# Mutating a nanobody against a YwqK family antitoxin

The target is a toxin-antitoxin system YwqK family antitoxin from a Flavobacteriales bacterium.

Target sequence, possibly a single domain: MFGNIKNLLITSAVLLLLSACSSKMMSILVEDPTGNVELIYAGSQSPQNLVKEIRFYPNGDTLSVTPMKKGAVDGVVTFYYPENKPKEQTTFVSGMSQGEFKRFDKNGVLVVEGKLKDGEKSGVWITWYDEVQKQEERTYSNNQPDGKWTYWYIDGELKREEIYKLGKLIEEKNFN

Starting nanobody, numbered sequentially along the chain: EVQLVESGGGLVQAGGSLRLSCVASGITLDDFFMAWYRQPPGNERDWVATILDGPTYYADSVKGRFTVSRDNAKNTLYLQMNSLEPEDTATYYCWDNRDLIWGQGTLVTVSS

Co-folded model of the target and the binder:
């Protein structure tokens, strides 16, 4: 657990006499052979002041960016493939996943998107063969299938439709 | 089929320790983050801890007492809970962001 910590103080100009509020940003680099960690604080080094954690692959590429607010994960957490290509984005509010979710493949192509409400799938969720052709479009309420679920072949032909109510399949149709 | 199964809950005296497990099936646990949440009786589900690929984060109420870890070879997420307090009484859930699913929960009761 031993890493070198380098204190990097980002000092906003305190120094117009009427600005007593310090907007000091402090960056601490924790060196580790398995991947460095950068911790960015607004003010003193306390958990409540941590605003961002950046993790790196051993080669220095970004592995993840985790925004923080008041001691909890808050904002868009982004994981990366090597070469700084986004892999996954999950939106959090006060430690709970809330809002947009996106997952990409190694070529930067969006493969999954949807929204979460209180950690549960909500609304329309799309899985893509590629960003042009949908593979699946599924509607959820509170993680349960609710509404229309549509499936396509890679050539864009309709494959199957299902209708759900309260998690229960009530209608279905295959097209080929 | 993807499933998350929590275990290790039970009754424990204040000051005691428990280790919760969350075993995943139908997926491989790597490169994705997982989290522990808890739902105290009659209350909303609260965030407890998150583990990414290495880094860990904790709610203030458990920091220094709880440790999240995982064993990818066993597809298992752990929550080590030390210095338990009656306020830690809750059903504990694991959550997986790959398939965006919840486990069924395991009840932890801490008696004073």
């Amino acid at each position: 657990m031993f890493g070198n910590i380098k204190n990097l103080l980002i000092t906003s100009a305190v120094l117009l006499l009427l600005s007593a509020c310090s907007s000091k940003m402090m960056s601490i680099l924790v060196e580790d052979p398995t991947g460095n960690v950068e911790l960015i604080y607004a003010g003193s080094q306390s958990p409540q002041n941590l605003v961002k954690e950046i993790r790196f692959y051993p080669n220095g590429d970004t592995l993840s960016v985790t925004p923080m607010k008041k001691g909890a994960v808050d904002g868009v957490v982004t994981f990366y493939y090597p070469e700084n290509k986004p892999k996954e984005q999950t939106t959090f509010v006060s430690g709970m996943s809330q809002g947009e979710f996106k997952r990409f493949d190694k070529n930067g192509v969006l493969v999954v998107e949807g929204k979460l409400k209180d950690g549960e799938k909500s609304g329309v969720w799309i899985t893509w063969y590629d960003e042009v052709q949908k593979q699946e479009e599924r509607t959820y309420s509170n993680n349960q299938p609710d509404g229309k679920w549509t499936y396509w072949y890679i050539d864009g032909e309709l494959k199957r439709e299902e209708i759900y109510k309260l998690g229960k399949l009530i209608e279905e149709k295959n097209f080929n | 089929e993807v499933q998350l199964v929590e275990s290790g809950g039970g009754l424990v005296q204040a000051g005691g320790s428990l280790r919760l497990s969350c075993v995943a099936s139908g997926i491989t646990l790597d490169d994705f983050f997982m989290a522990w949440y808890r739902q105290p009786p009659g209350n909303e589900r609260d965030w407890v801890a998150t583990i990414l690929d290495g880094p860990t984060y904790y709610a203030d109420s458990v920091k220094g007492r709880f440790t999240v870890s995982r064993d990818n070879a066993k597809n298992t997420l752990y929550l080590q809970m030390n210095s338990l307090e009656p306020e830690d009484t809750a059903t504990y859930y694991c959550w997986d962001n790959r398939d965006l699913i919840w486990g069924q929960g395991t009840l932890v009761t801490v008696s004073s």

All structures and binding outcomes here are computed predictions, not measurements.

## Trial 1: F32H and L100G

The binder's F32, in CDR1, rests against target K87 and E88, while L100, in CDR3, meets target F101, L116, K121 and W125. Do F32H and L100G strengthen binding over the starting design, our first running best?

No, predicted binding weakens, and both are dropped. No reliable pose emerges, though losing leucine's hydrophobic packing is a plausible cause.

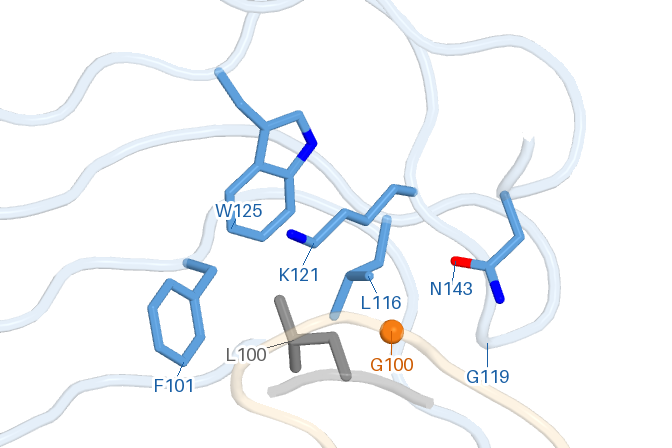
L100G beside target F101, L116, K121 and W125, with the old side chain gray, the new residue orange and target residues blue. In every panel, a dashed line is a polar contact in that particular model; a bond that most other predictions lack is treated as absent in the text.

## Trial 2: G54P and P55F

In the binder's CDR2, G54 has no stable contact and P55 leans on target R55. Do G54P and P55F leave the target more firmly bound?

Yes, far more firmly in the model, and both are kept. P54 only grazes target R55, whereas F55 lies against target V37, L39 and E53. Binder F32 also gains target L63, and binder W102 gains target M96. Covering hydrophobic strand residues with an aromatic ring probably helps, although neither mutation is tested alone.

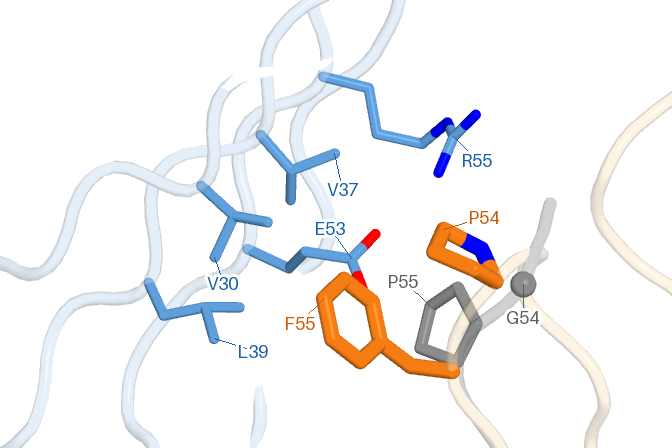
G54P and P55F near target V30, V37, L39, E53 and R55, with the old binder laid onto the new pose.

## Trial 3: D53G and P54G

Binder D53 hydrogen-bonds through its backbone to target R55, which binder P54 merely brushes. Should a variant with D53G and P54G bind worse than the running best?

No, it is predicted to bind better, and it takes over. G53 keeps the backbone bond, and G54 has no lasting contact. Binder D31 gains a salt bridge to target R55, while binder F32 leaves target L63. The glycines may let CDR2 settle with less strain.

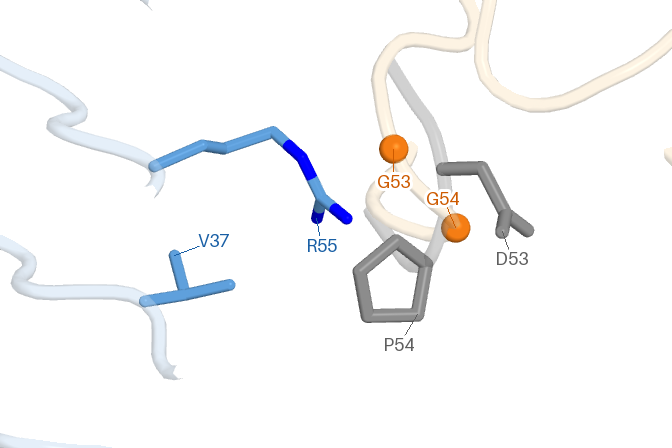
D53G and P54G with target V37 and R55.

## Trial 4: F55Y and Y57W

Binder F55 now covers target V30, V37 and L39. Its CDR2 neighbor Y57 touches target L50 and M68 and hydrogen-bonds to target E53. What happens to affinity with F55Y and Y57W?

Predicted affinity falls sharply, so neither is kept. Y55 loses target V30, and W57 adds target G71 but gives up the E53 bond. Either a hydroxyl on a hydrophobic patch or the missing hydrogen bond could be responsible.

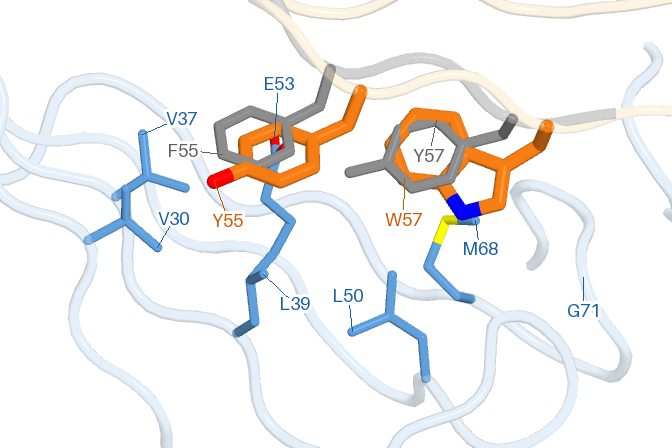
F55Y and Y57W among target V30, V37, L39, L50, E53 and M68.

## Trial 5: L29I and F32H

Neither L29 nor F32, both in the binder's CDR1, contacts the target consistently in the running best. Do L29I and F32H bring stronger binding?

Yes, stronger binding is predicted, and both carry forward. The new residues also lack stable contacts, and binder D31 loses its salt bridge to target R55, so contacts do not explain the gain. In hindsight, L100G looks the likelier culprit in trial 1.

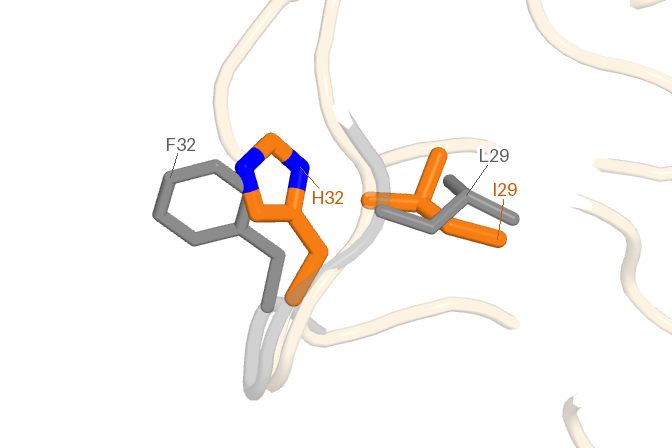
L29I and F32H, with no target residue near enough to draw.

## Trial 6: Y57G

Binder Y57 sets its ring against target L50 and M68 and bonds to target E53. Does Y57G give a firmer hold on the target?

No, the modeled hold is far weaker, and tyrosine stays. G57 only skims target G71. The loss probably reflects removing both the ring's packing and the hydroxyl's hydrogen bond.

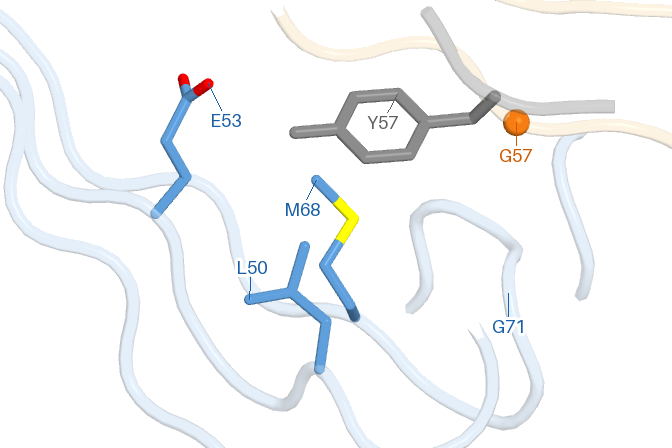
Y57G with target L50, E53, M68 and G71.

## Trial 7: L52W

L52, in the binder's CDR2, sits against target E53 and T66. Should the L52W variant bind worse than the running best?

No, it is expected to bind better, and becomes the running best. W52 hydrogen-bonds to target E53 and S64, bonds through its backbone to target R55, and presses on target R55, L63 and F79. Although binder F33 loses target V77, tryptophan seems to suit this mixed surface by combining a broad ring with a hydrogen-bond donor.

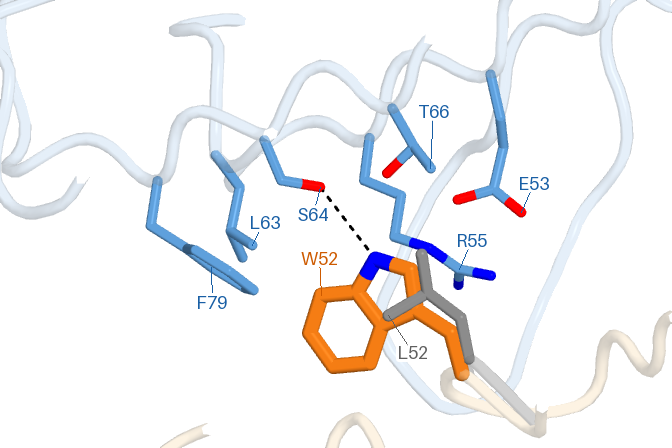
L52W among target E53, R55, L63, S64, T66 and F79.

## Trial 8: G53A

Binder G53 lightly brushes target D32, T34 and R55. How does affinity respond to G53A?

Computed affinity drops steeply, and glycine remains. A53 rests on target R55, while binder R45 loses target M96. These small contact changes hardly explain the drop; the loop may need a backbone shape or close fit that favors glycine.

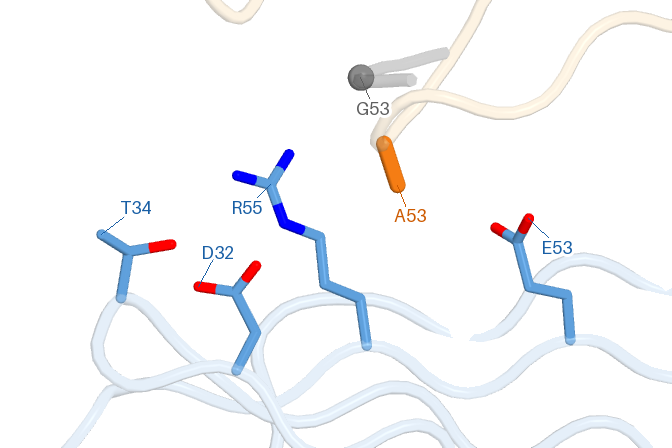
G53A near target D32, T34, E53 and R55.

## Trial 9: F33L and G53D

The binder's F33, in CDR1, nestles against target V73, F79 and F92, while its G53 grazes target D32, T34 and R55. Do F33L and G53D strengthen binding?

No, predicted binding weakens greatly, and both are discarded. L33 loses target V73, and binder Y57 loses target L50. D53 forms a salt bridge with target R55, but this and gains elsewhere apparently cannot offset a smaller side chain at 33, the loss of glycine at 53, or both.

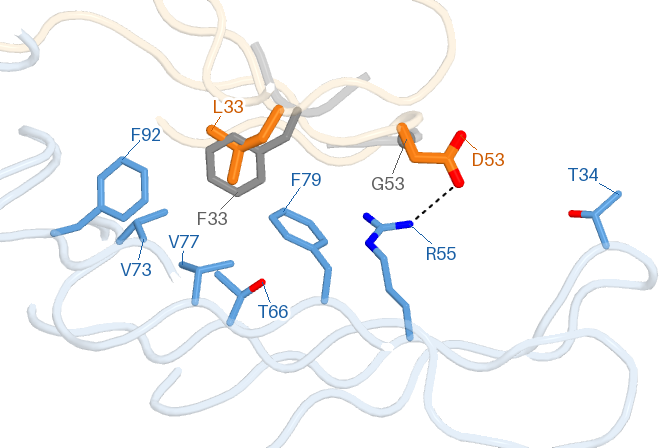
F33L and G53D with target R55, V73, F79 and F92.

## Trial 10: Y58K and R98K

Binder Y58, in CDR2, scarcely reaches target G71, and binder R98, in CDR3, bonds through its backbone to target R103. Do Y58K and R98K leave the target more firmly bound?

No, about as firmly in the model, so the running best stands. The lysines preserve those contacts, though binder N97 loses its bond to target E88. Neither original side chain appears to contribute much.

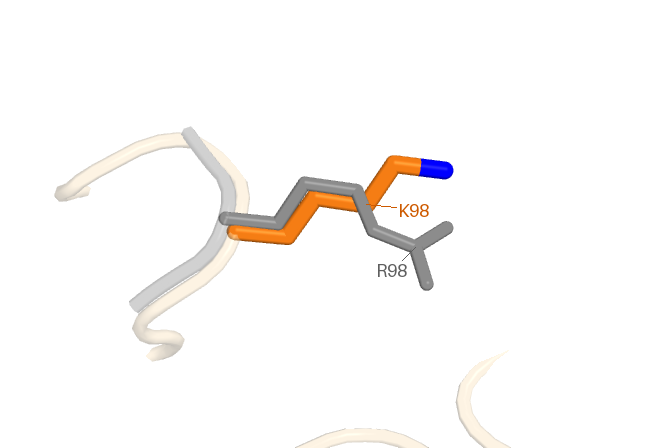
R98K, with no target residue close enough to show.

## Trial 11: Y57S and Y58H

Binder Y57 engages target L50, E53 and M68, whereas binder Y58 just skims target G71. Should a variant with Y57S and Y58H bind worse?

Yes, it is predicted to bind far worse, and is set aside. S57 bonds to the backbone of target G71 in place of tyrosine's contacts, and H58 stays peripheral. The pose shifts, costing binder W52 its bonds to target R55 and S64, and binder F55 its contact with target V37. A hydroxyl without the ring seems insufficient at 57.

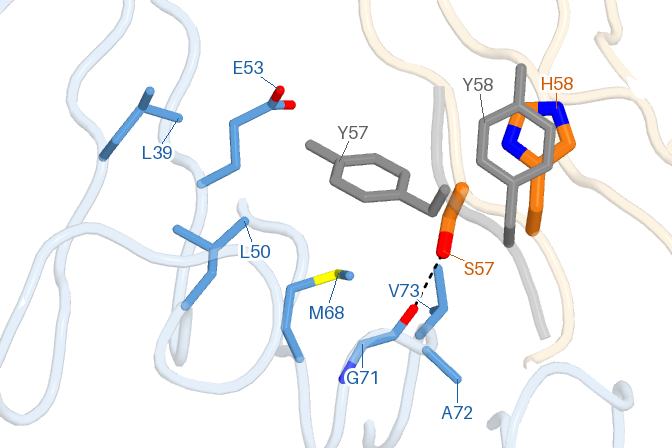
Y57S and Y58H near target L50, E53, M68 and G71.

## Trial 12: G54F and N97P

The backbone of binder G54 now bonds to target D32, and binder N97, in CDR3, bonds to target E88. What do G54F and N97P do to affinity?

Predicted affinity falls, and neither is adopted. F54 keeps its backbone bond and adds packing against target D32 and P33, but P97 has no stable contact. Binder F33 and W52 also lose contacts. Proline's missing hydrogen bond or added bulk in CDR2 could be to blame.

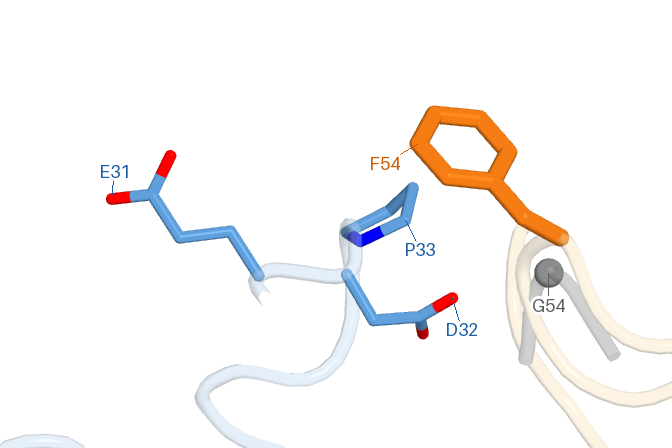
G54F beside target E31, D32 and P33.

## Trial 13: W52L and F55P

Binder W52 engages target E53, R55, L63, S64 and F79, while binder F55 covers target V30, D32, V37 and L39. Does restoring the starting residues with W52L and F55P strengthen binding?

No, modeled binding is much weaker, so the aromatics stay. L52 meets only target T66, and P55 hardly reaches target E53 and R55. This fits the idea that large rings supported the gains in trials 2 and 7.

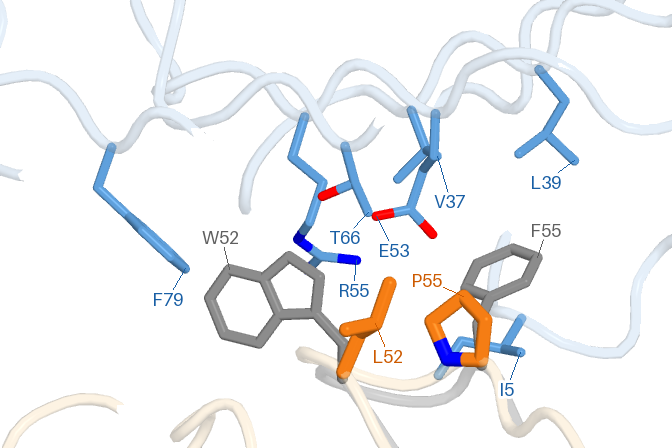
W52L and F55P with target V37, L39, E53, R55, T66 and F79.

## Trial 14: F33L and N97D

Binder F33 sits on target V73, F79 and F92, and binder N97 bonds to target E88. Is the target held more firmly with F33L and N97D?

No, far less firmly by prediction, and both are dropped. L33 has no lasting contact, D97 only brushes target F79, E88 and F92, and binder W52 loses target E53, L63 and S64. Poorer hydrophobic packing and repulsion between D97 and target E88 may both contribute.

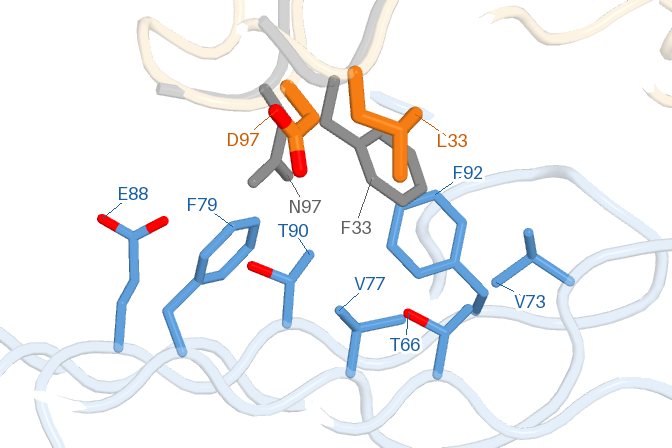
F33L and N97D among target V73, F79, E88 and F92.

## Trial 15: D31Y and Y57M

Binder D31, in CDR1, grazes target T34, while binder Y57 contacts target L50, E53 and M68. Should a variant with D31Y and Y57M bind worse?

Yes, far worse in the prediction, leaving the running best unchanged. The pose is too uncertain to assign contacts. Methionine lacks tyrosine's ring and hydroxyl, which fits earlier losses at 57, but D31Y may share the blame.

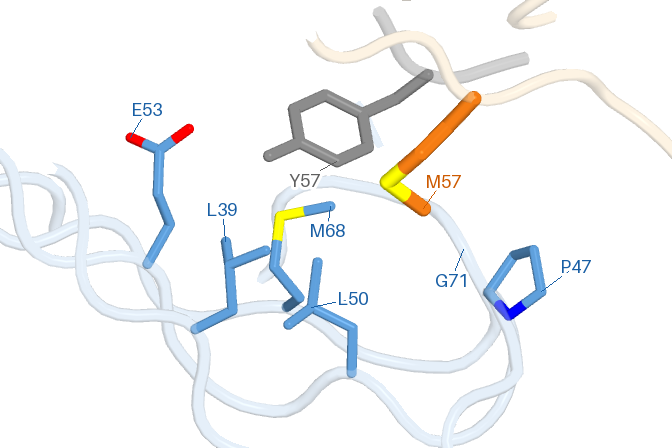
Y57M near target L50, E53, M68 and G71.

## Trial 16: G53S and L100F

Binder G53 skims target D32, T34 and R55, and binder L100 lies against target F101, L116 and W125. What happens to affinity with G53S and L100F?

Computed affinity falls a long way, and neither is kept. F100 retains leucine's partners, adding target K121 and a backbone bond to target N143. However, S53 makes no stable contact, binder W52 loses its bonds to target E53 and R55, and binder R45 loses its salt bridge to target E120. Trial 8 makes G53S the likelier cause, but L100F is untested alone.

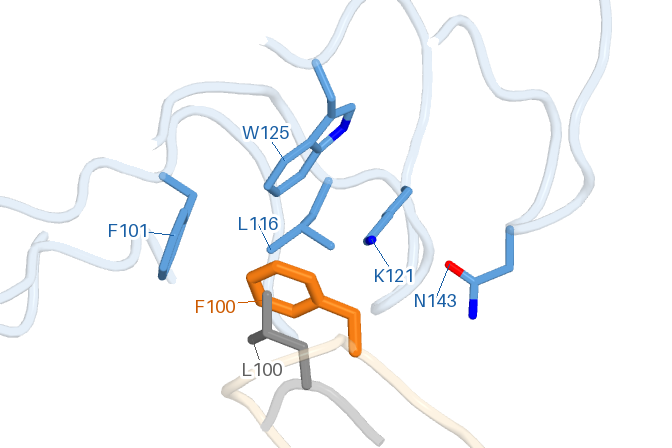
L100F with target F101, L116, K121, W125 and N143.

## What this target wants from a binder

The best design comes from trial 7. It carries L29I, F32H, L52W, D53G and P55F and is predicted to bind far better than the start.

Final sequence: EVQLVESGGGLVQAGGSLRLSCVASGITIDDHFMAWYRQPPGNERDWVATIWGGFTYYADSVKGRFTVSRDNAKNTLYLQMNSLEPEDTATYYCWDNRDLIWGQGTLVTVSS

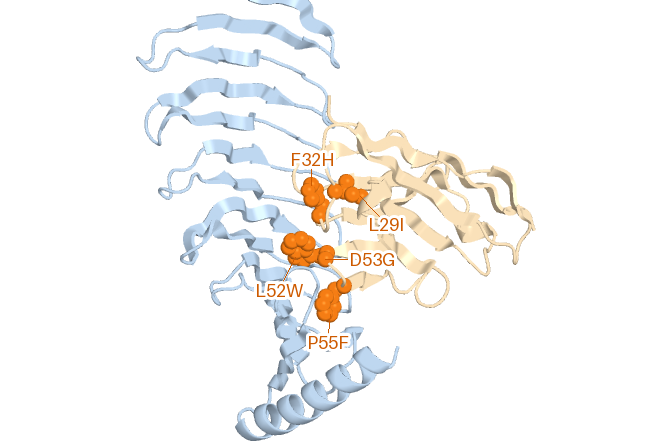
The final complex, with the target pale blue, the binder pale orange and side chains that differ from the start as orange spheres.

The predictions favor an aromatic CDR2: tryptophan at 52 for packing and hydrogen bonds to target E53 and S64, phenylalanine at 55 over target V30, V37 and L39, and tyrosine at 57 joining target L50, M68 and E53. Glycine is preferred at 53 and retained at 54.

Paired mutations give less direct support for binder F33 on target V73, F79 and F92, neutral N97 beside target E88, and hydrophobic L100 on target F101, L116 and W125. Binder Y37, R45, W47, W95 and W102 also line the interface but are never varied.

The predictions argue against any side chain at 53, replacing Y57, or shrinking the rings at 52 and 55. More tentatively, they disfavor leucine at 33, tyrosine at 55, and proline or aspartate at 97. Added contacts do not appear to pay when the fit of CDR2 is disturbed.